Side-chain substitutions in a minibinder for a glucuronosyltransferase

The target is a glucuronosyltransferase from Meloidogyne enterolobii, possibly just one domain of it.

Target sequence: MSRLQVSYASSFSSPSVPVKYLSEKNENKYFLEKAKVKLFVTHGGQNSFNEILKAGVPMIVIPFFGDQLFNATIAEYLGIGLSIKPGDFIEKFQEAFNKIMDKRLLIRPSSYQKNAQEIAKTIKKLIEDKLTFSLTLLKRL

Starting binder: EDFKDKPKALVIEFEDGDEEEEIDEMSSKDYKKIAMMALRVALLQNKKHKNPKVRKIPKKLLKQLDKMDEEEEEEE

Predicted structure:
Amino acid sequence: MSRLQVSYASSFSSPSVPVKYLSEKNENKYFLEKAKVKLFVTHGGQNSFNEILKAGVPMIVIPFFGDQLFNATIAEYLGIGLSIKPGDFIEKFQEAFNKIMDKRLLIRPSSYQKNAQEIAKTIKKLIEDKLTFSLTLLKRL
Amino acid sequence: EDFKDKPKALVIEFEDGDEEEEIDEMSSKDYKKIAMMALRVALLQNKKHKNPKVRKIPKKLLKQLDKMDEEEEEEE
């Protein structure tokens, strides 16, 4: 049996459940590849959204505008996440968390987990097939 | 305030230890604390956006979050 852990690394007063952050400067690849991560919560900005897709982990999106709204729609359509408006987030987080994670099934993959893994596998294959060469050049802009 | 790096997401992960099912007893208070932290991270991610309408929305929510943090601190 495993327990869910969310770690908090700052001086901010933390809850009883640890929370961690994914940042641009962290060893993102190492952190993501250690694969104990079960859920991301993000605003859905394009960079964060892409990194979470590659990680193969479900997400809860808090979209405010523009591409965040679009990415939130994509996450729900693909069955890899749920979106909650910022103004509703605190009230609705518990229900969304339980839908994605199902506390009785934290040991076994949910449909959200399976879907997210399939999307990540597809992305990895596209990258390996050199289709991403032009996308890599675009990232340098 | 300790977010020198630009956080992209809040992360929830399993611990390495095989501790059985303690987290499925998370209280409503625990969920609320996690949600407040996640919302604060999302607001900070938007704080640098060029569109002023986006910046205005996060400001209101940050104020609301600060009030809720004060209330939770007294229930320790």

All structures and effects on binding here are computed predictions, and none has been measured.

Quick sanity check on E20S: is it a predicted gain, loss or wash?

Result: A wash. The glutamate, in the binder's first helix, has no consistent partner on the target, and serine only grazes target I107. Little contact is at stake either way, and the starting design remains the incumbent.

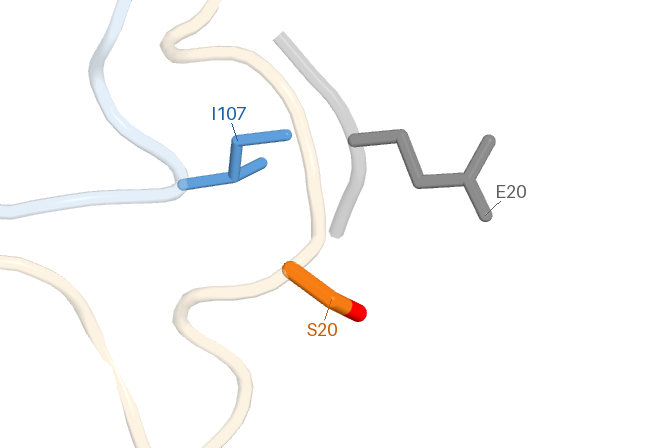
E20S near target I107, with the old binder overlaid on the new pose, the old side chain in gray, the new one in orange and target residues in blue. These views use one predicted model apiece and draw its polar contacts as dashes; the text follows the consensus of the predictions, so the two can differ.

Do A9L, I12M and E13D together raise predicted affinity?

Result: No, they reduce it. All three lie on the binder's strand. A9 and I12 make backbone hydrogen bonds to the target, I12 nestles against target L4, L39 and F97, and E13 forms a salt bridge with target K20. The candidate has no reliable modelled placement. Extra bulk, lost branching or a shorter acid could each disturb the strand, but their effects cannot be separated.

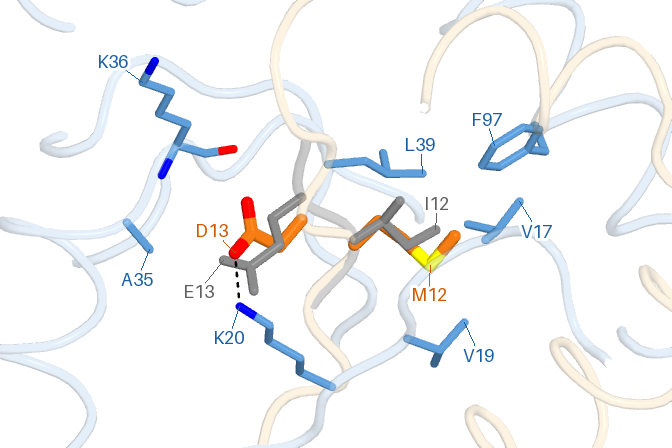
I12M and E13D with target K20, K36, L39 and F97.

Claim: the A35L candidate is predicted to bind better than the incumbent. Agree or disagree?

Result: Disagree; it is predicted to bind far worse. A35, in the binder's second helix, fits against target F89, I90 and F93. With leucine, the model cannot settle on a complex. These neighbors are hydrophobic, but they probably leave room for little more than a methyl group.

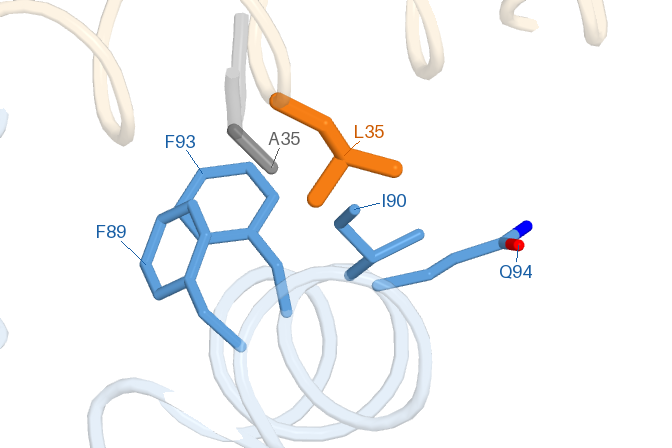
A35L with target F89, I90, F93 and Q94.

How do D30M, K32E and I34V fare in the prediction: gain, loss or wash?

Result: Loss. In the binder's second helix, D30 hydrogen-bonds to target S16, K32 brushes target I90, and I34 rests against target V17 and F93. The candidate removes a hydrogen-bonding group, reverses a charge and trims a hydrophobic side chain. Its docking is uncertain, so no single culprit emerges.

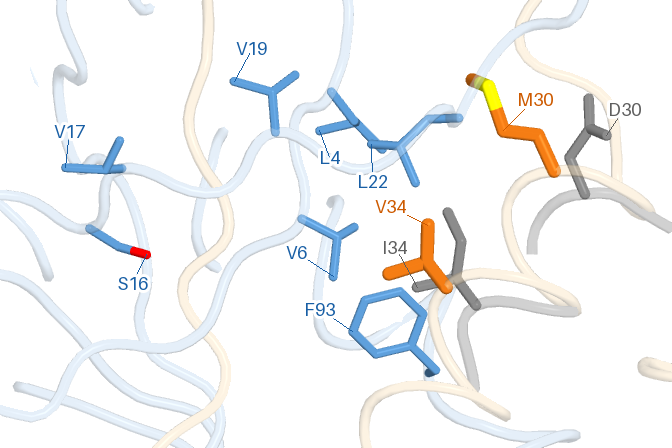
I34V and D30M with target S16, V17 and F93.

Is A35P a gain-of-affinity substitution in the model?

Result: No, predicted affinity falls sharply. No dependable complex replaces the snug fit of alanine against target F89, I90 and F93. Proline is compact, but it lacks the backbone NH that a helix needs. Taken with leucine, this suggests the site needs both small size and good helix geometry.

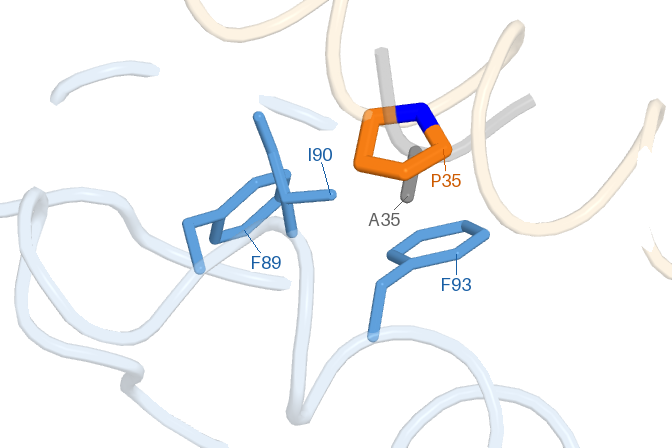
A35P with target F89, I90 and F93.

Claim: K8D improves on the incumbent's predicted binding. Agree or disagree?

Result: Disagree; it is about equal. K8, on the binder's strand, hydrogen-bonds through its backbone to target L22 and S48. With aspartate the pose shifts, leaving light contact with target T42, H43 and S48. The positive charge seems dispensable, though the shift muddies the comparison.

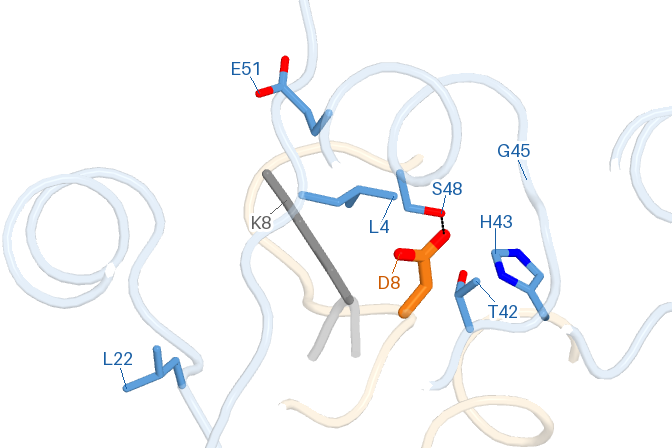
K8D with target L22, T42, H43 and S48.

Quick check on V11A, F14I and V54T: a computed gain, loss or wash?

Result: Gain. On the binder's strand, V11 pairs with the backbone of target K20 and touches target K20, L22, F31, V37 and F40. Alanine keeps the V37 and F40 contacts but pairs with target S7, while binder E13 picks up target Q5 and S7. Isoleucine at 14 retains the backbone bond to target K36 and the contact with K38, trading target L4 and L106 for M101. Loop position 54 touches target F65 either way.

The smaller strand residues may let the target's N-terminal segment lie alongside the binder, although none is tested alone. All three substitutions enter the new incumbent.

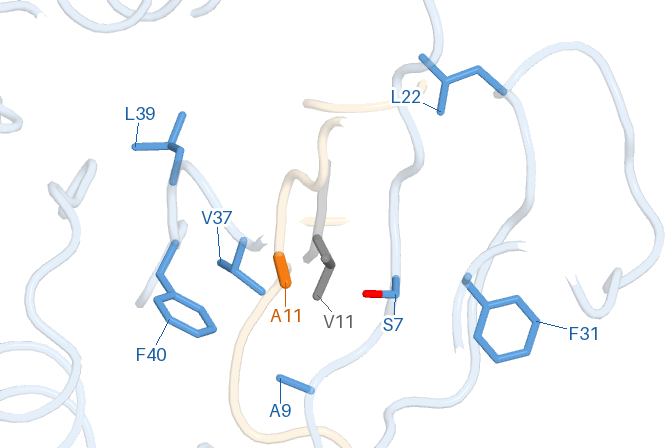
V11A with target S7, L22, F31, V37 and F40.

Does I23V increase modelled affinity?

Result: No, it is essentially unchanged. I23, in the binder's first helix, only skims target L4 and M101. Valine makes a backbone hydrogen bond to target K103, and binder I14 and D16 add contacts with target L4 and K34, respectively. These additions bring no clear benefit, and I23 stays.

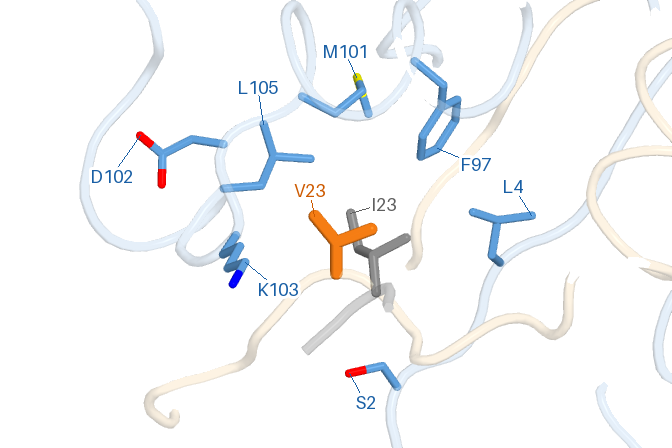
I23V with target L4, M101 and K103.

Claim: a candidate with F3E, M37A and L61G is expected to outbind the incumbent. Agree or disagree?

Result: Disagree; the two are about level. Binder loop position 3 has no regular partner before or after. Shortening M37 in the second helix reduces its contact with target V6, Y8 and V19 to a glancing touch on Y8, and glycine in the third helix gives up the contact of L61 with target F64. Those contacts may be minor, or offset by new ones from binder D16 and I23. The incumbent stands.

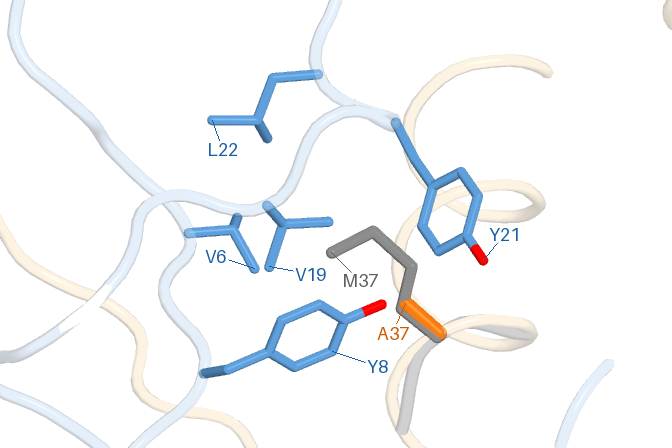
M37A with target V6, Y8 and V19.

What does the model make of E22V: gain, loss or wash?

Result: Gain. The glutamate in the binder's first helix hardly reaches target S2 and K103, whereas valine sits against target S2 and L4. Binder I14 also meets target L4, and binder K8 and A9 recover contacts with target S48 and T42, though some others lapse. A compact hydrophobic group plausibly suits the target's leucine better than a charge does. E22V is carried forward.

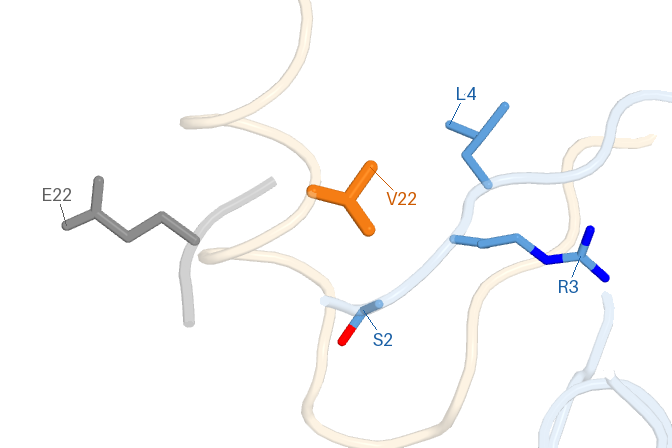
E22V with target S2, R3 and L4, the old binder overlaid on the new pose.

Is D24L predicted to be a gain-of-affinity substitution?

Result: No, it reduces predicted affinity. D24, also in the first helix, forms a salt bridge with target R104. Leucine contacts target L4 and F97 instead, and the salt bridges from binder D16 and E19 to target K38 vanish as well. The new hydrophobic contact apparently cannot repay the lost charge pairs.

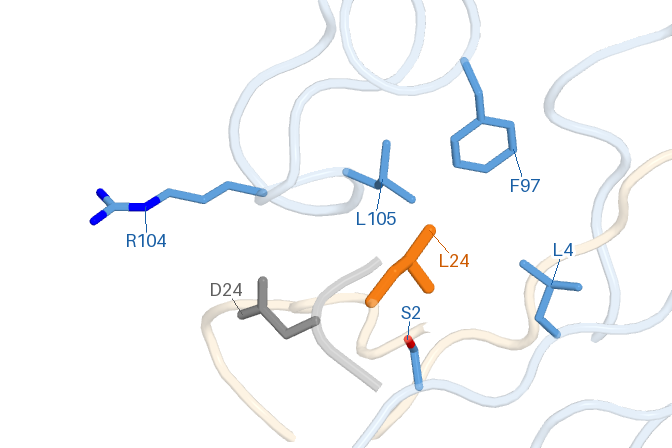
D24L with target L4, F97 and R104.

Claim: I57M makes a better predicted binder than the incumbent. Agree or disagree?

Result: Disagree; it is roughly the same. Neither side chain at this binder loop position holds a contact with the target. Binder E21 gains a salt bridge to target R3 elsewhere, without an evident payoff, and I57 is kept.

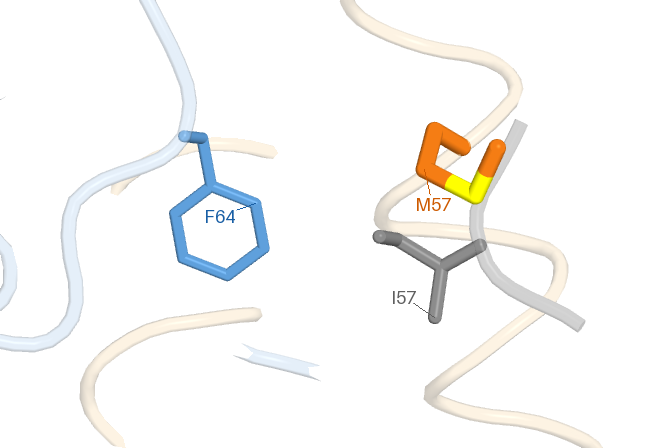
I57M with target F64.

Quick sanity check on K4A, P7A and L39Y: a predicted gain, loss or wash?

Result: Gain. In the binder's N-terminal loop, alanine at 4 meets target Y8 where lysine had no lasting contact, and position 7 touches Y8 before and after. In the second helix, L39 contacts target I62 and I90, while tyrosine spreads across target I62, F64, P86 and F89. An aromatic ring looks well suited to that broad hydrophobic patch, but the credit belongs to the trio, which joins the incumbent.

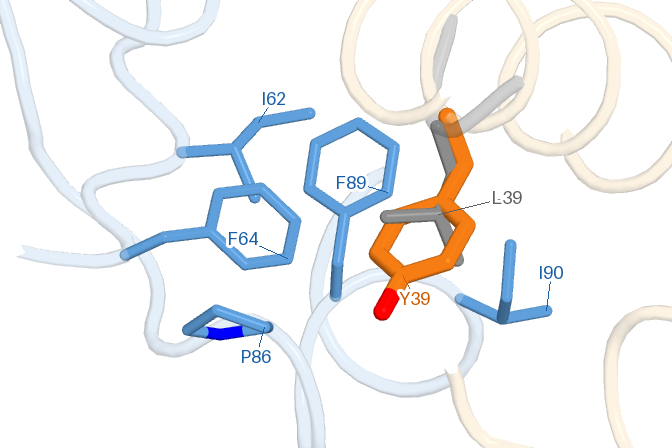
L39Y with target I62, F64, P86, F89 and I90.

Do E15D, A42V and H49Q together improve computed affinity?

Result: No, it drops steeply. Binder loop residue 15 loses its contact with target K34. In the second helix, A42 lies against target H43 and F64, and valine adds target V41, T42 and I62. Loop residue 49, previously unengaged, hydrogen-bonds to target H43. Meanwhile binder K8 loses its backbone pairing with target A9. Valine's extra contacts could reflect crowding, though it shares the blame with its companions.

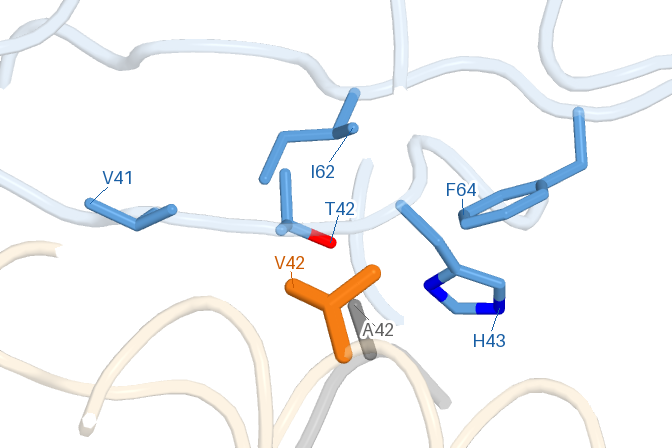
A42V with target V41, T42, H43, I62 and F64.

Claim: F3E, A42V and E75A together beat the incumbent in predicted binding. Agree or disagree?

Result: Disagree; predicted binding is weaker. Binder F3 now rests on target Y8, and glutamate exchanges that for target V17. Valine at 42 again reaches target T42 and I62, while position 75 in the third helix stays clear of the target. A42V appears in two losing candidates, which makes it suspect without isolating it.

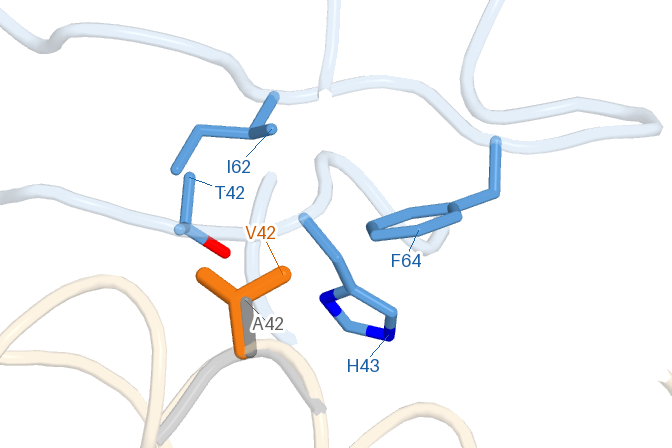
A42V with target T42, H43, I62 and F64.

And E15D by itself: a modelled gain, loss or wash?

Result: Loss. The shorter acid leaves target K34 for target R3, making a salt bridge and a backbone hydrogen bond. Elsewhere, binder K8 loses its bond to target S48, and binder L61 loses target I90. The attractive local contacts do not explain the loss, which may come from those distant changes. It is milder than the loss with A42V and H49Q added.

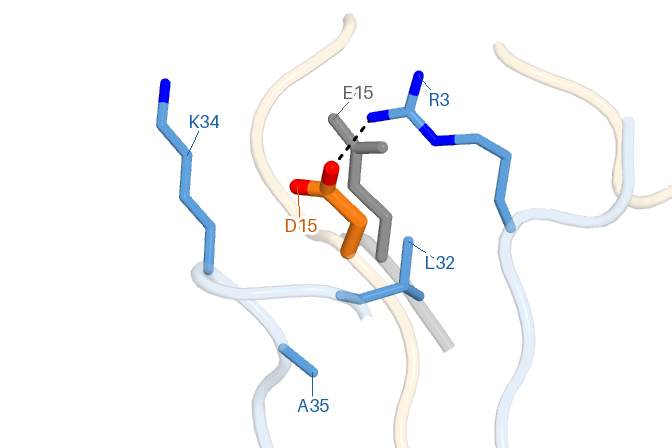
E15D with target R3 and K34.

Are E25Q, A35R and E76R a gain-of-affinity combination in the model?

Result: No, predicted affinity is much lower, and no credible docking emerges. E25, in the binder's first helix, only brushes target M1 and R3, and terminal E76 has no stable partner. A35R is the likeliest cause, since it puts a long, charged side chain against target F89, I90 and F93, where leucine and proline each fare badly alone.

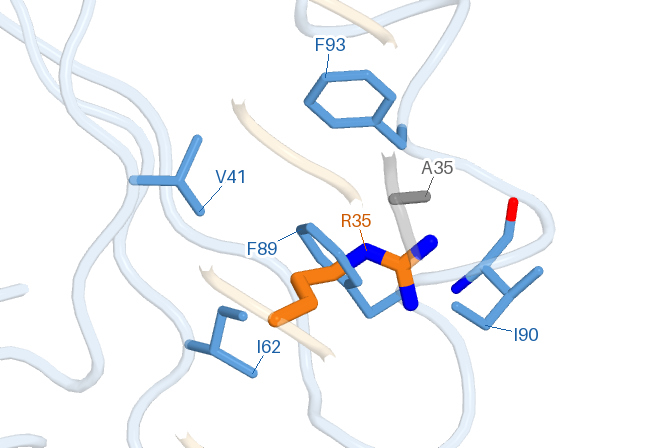
A35R with target F89, I90 and F93, the candidate overlaid on the earlier design's pose.

Claim: I14Y, V22Y and M36Y give tighter predicted binding than the incumbent. Agree or disagree?

Result: Disagree; it is far weaker in the model. Tyrosine at binder strand position 14 keeps its contacts and adds target M101. At 22, it retains target R3 but loses L4, and at 36 in the second helix it touches target I90 as methionine does. Large rings may fit poorly around target L4, but these modest contact changes do not explain so large a drop.

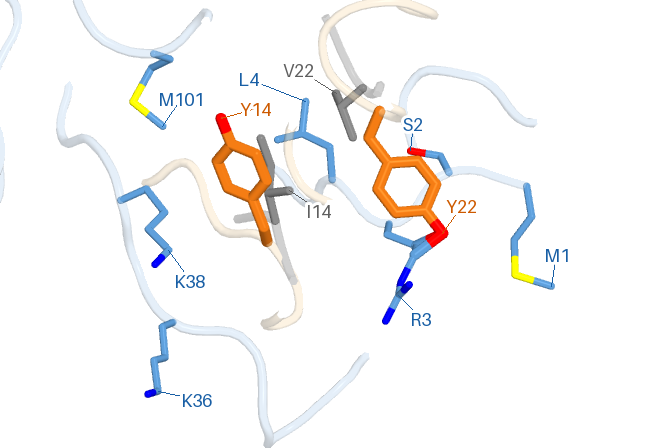
I14Y and V22Y with target R3, L4, K36, K38 and M101.

Quick check on E20R, M26F and Q45E: a predicted gain, loss or wash?

Result: A large loss. Binder E20 now lies against target R104 and near the like-charged D102, whereas arginine only grazes target L106. The salt bridge from binder D24 to target R104 also disappears. Phenylalanine at binder loop position 26 keeps target L4 but loses F97, and position 45 in the second helix touches target H43 either way. Repulsion from R104 and a poorer hydrophobic fit are both plausible, and neither is isolated.

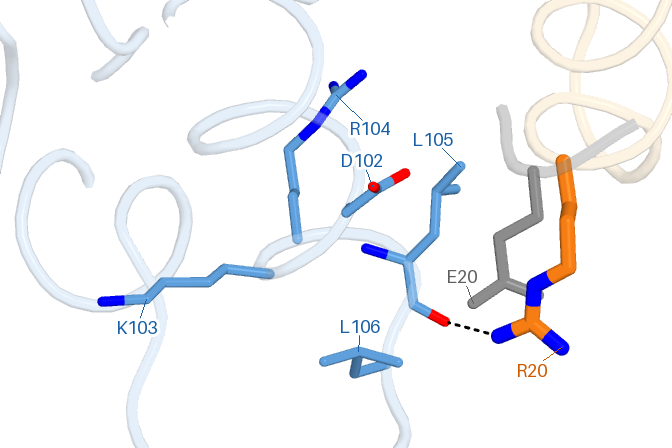
E20R with target D102, R104 and L106.

The best design overall carries K4A, P7A, V11A, F14I, E22V, L39Y and V54T. It has a confidently modelled interface and is predicted to bind far better than the start.

Final binder: EDFADKAKALAIEIEDGDEEEVIDEMSSKDYKKIAMMAYRVALLQNKKHKNPKTRKIPKKLLKQLDKMDEEEEEEE

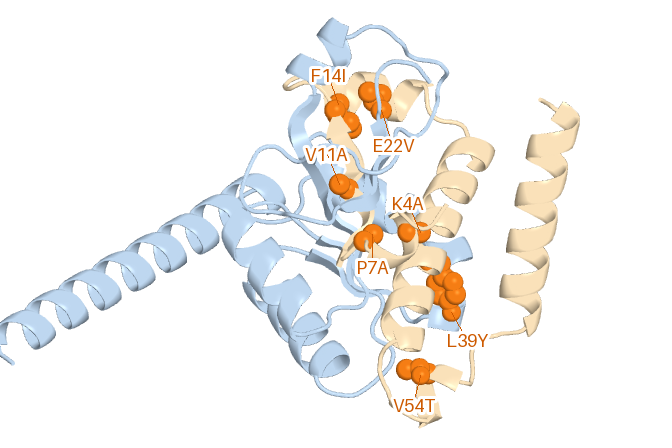
The whole final complex, with the target in pale blue, the binder in pale orange and the side chains that differ from the start as orange spheres.

The predictions favor a binder whose strand, positions 8 to 14, pairs with the target's backbone on both sides, along Q5 to A9 and K36 to V41. The preferred strand has alanine at 9 and 11 and isoleucine at 12 and 14. Nearby, a compact hydrophobic residue at binder 22 covers target L4, and binder M26 bridges target L4 and F97. Acids at binder 16, 19 and 24 pair with target K36, K38 and R104, and glutamate is preferred to aspartate at 15.

On the second helix, the predictions favor alanine at 35 against target F89, I90 and F93, and probably alanine at 42 against target H43 and F64. Tyrosines at binder 31 and 39 cover the broader patches around target F93 and F97 and around I62, F64 and F89, although neither is tested alone. The changes to avoid are bulk or proline at 35, a hydrophobic replacement for D24, and probably large rings at 14 and 22 together. Added contacts are a poor guide when they cost backbone hydrogen bonds or charge pairs elsewhere.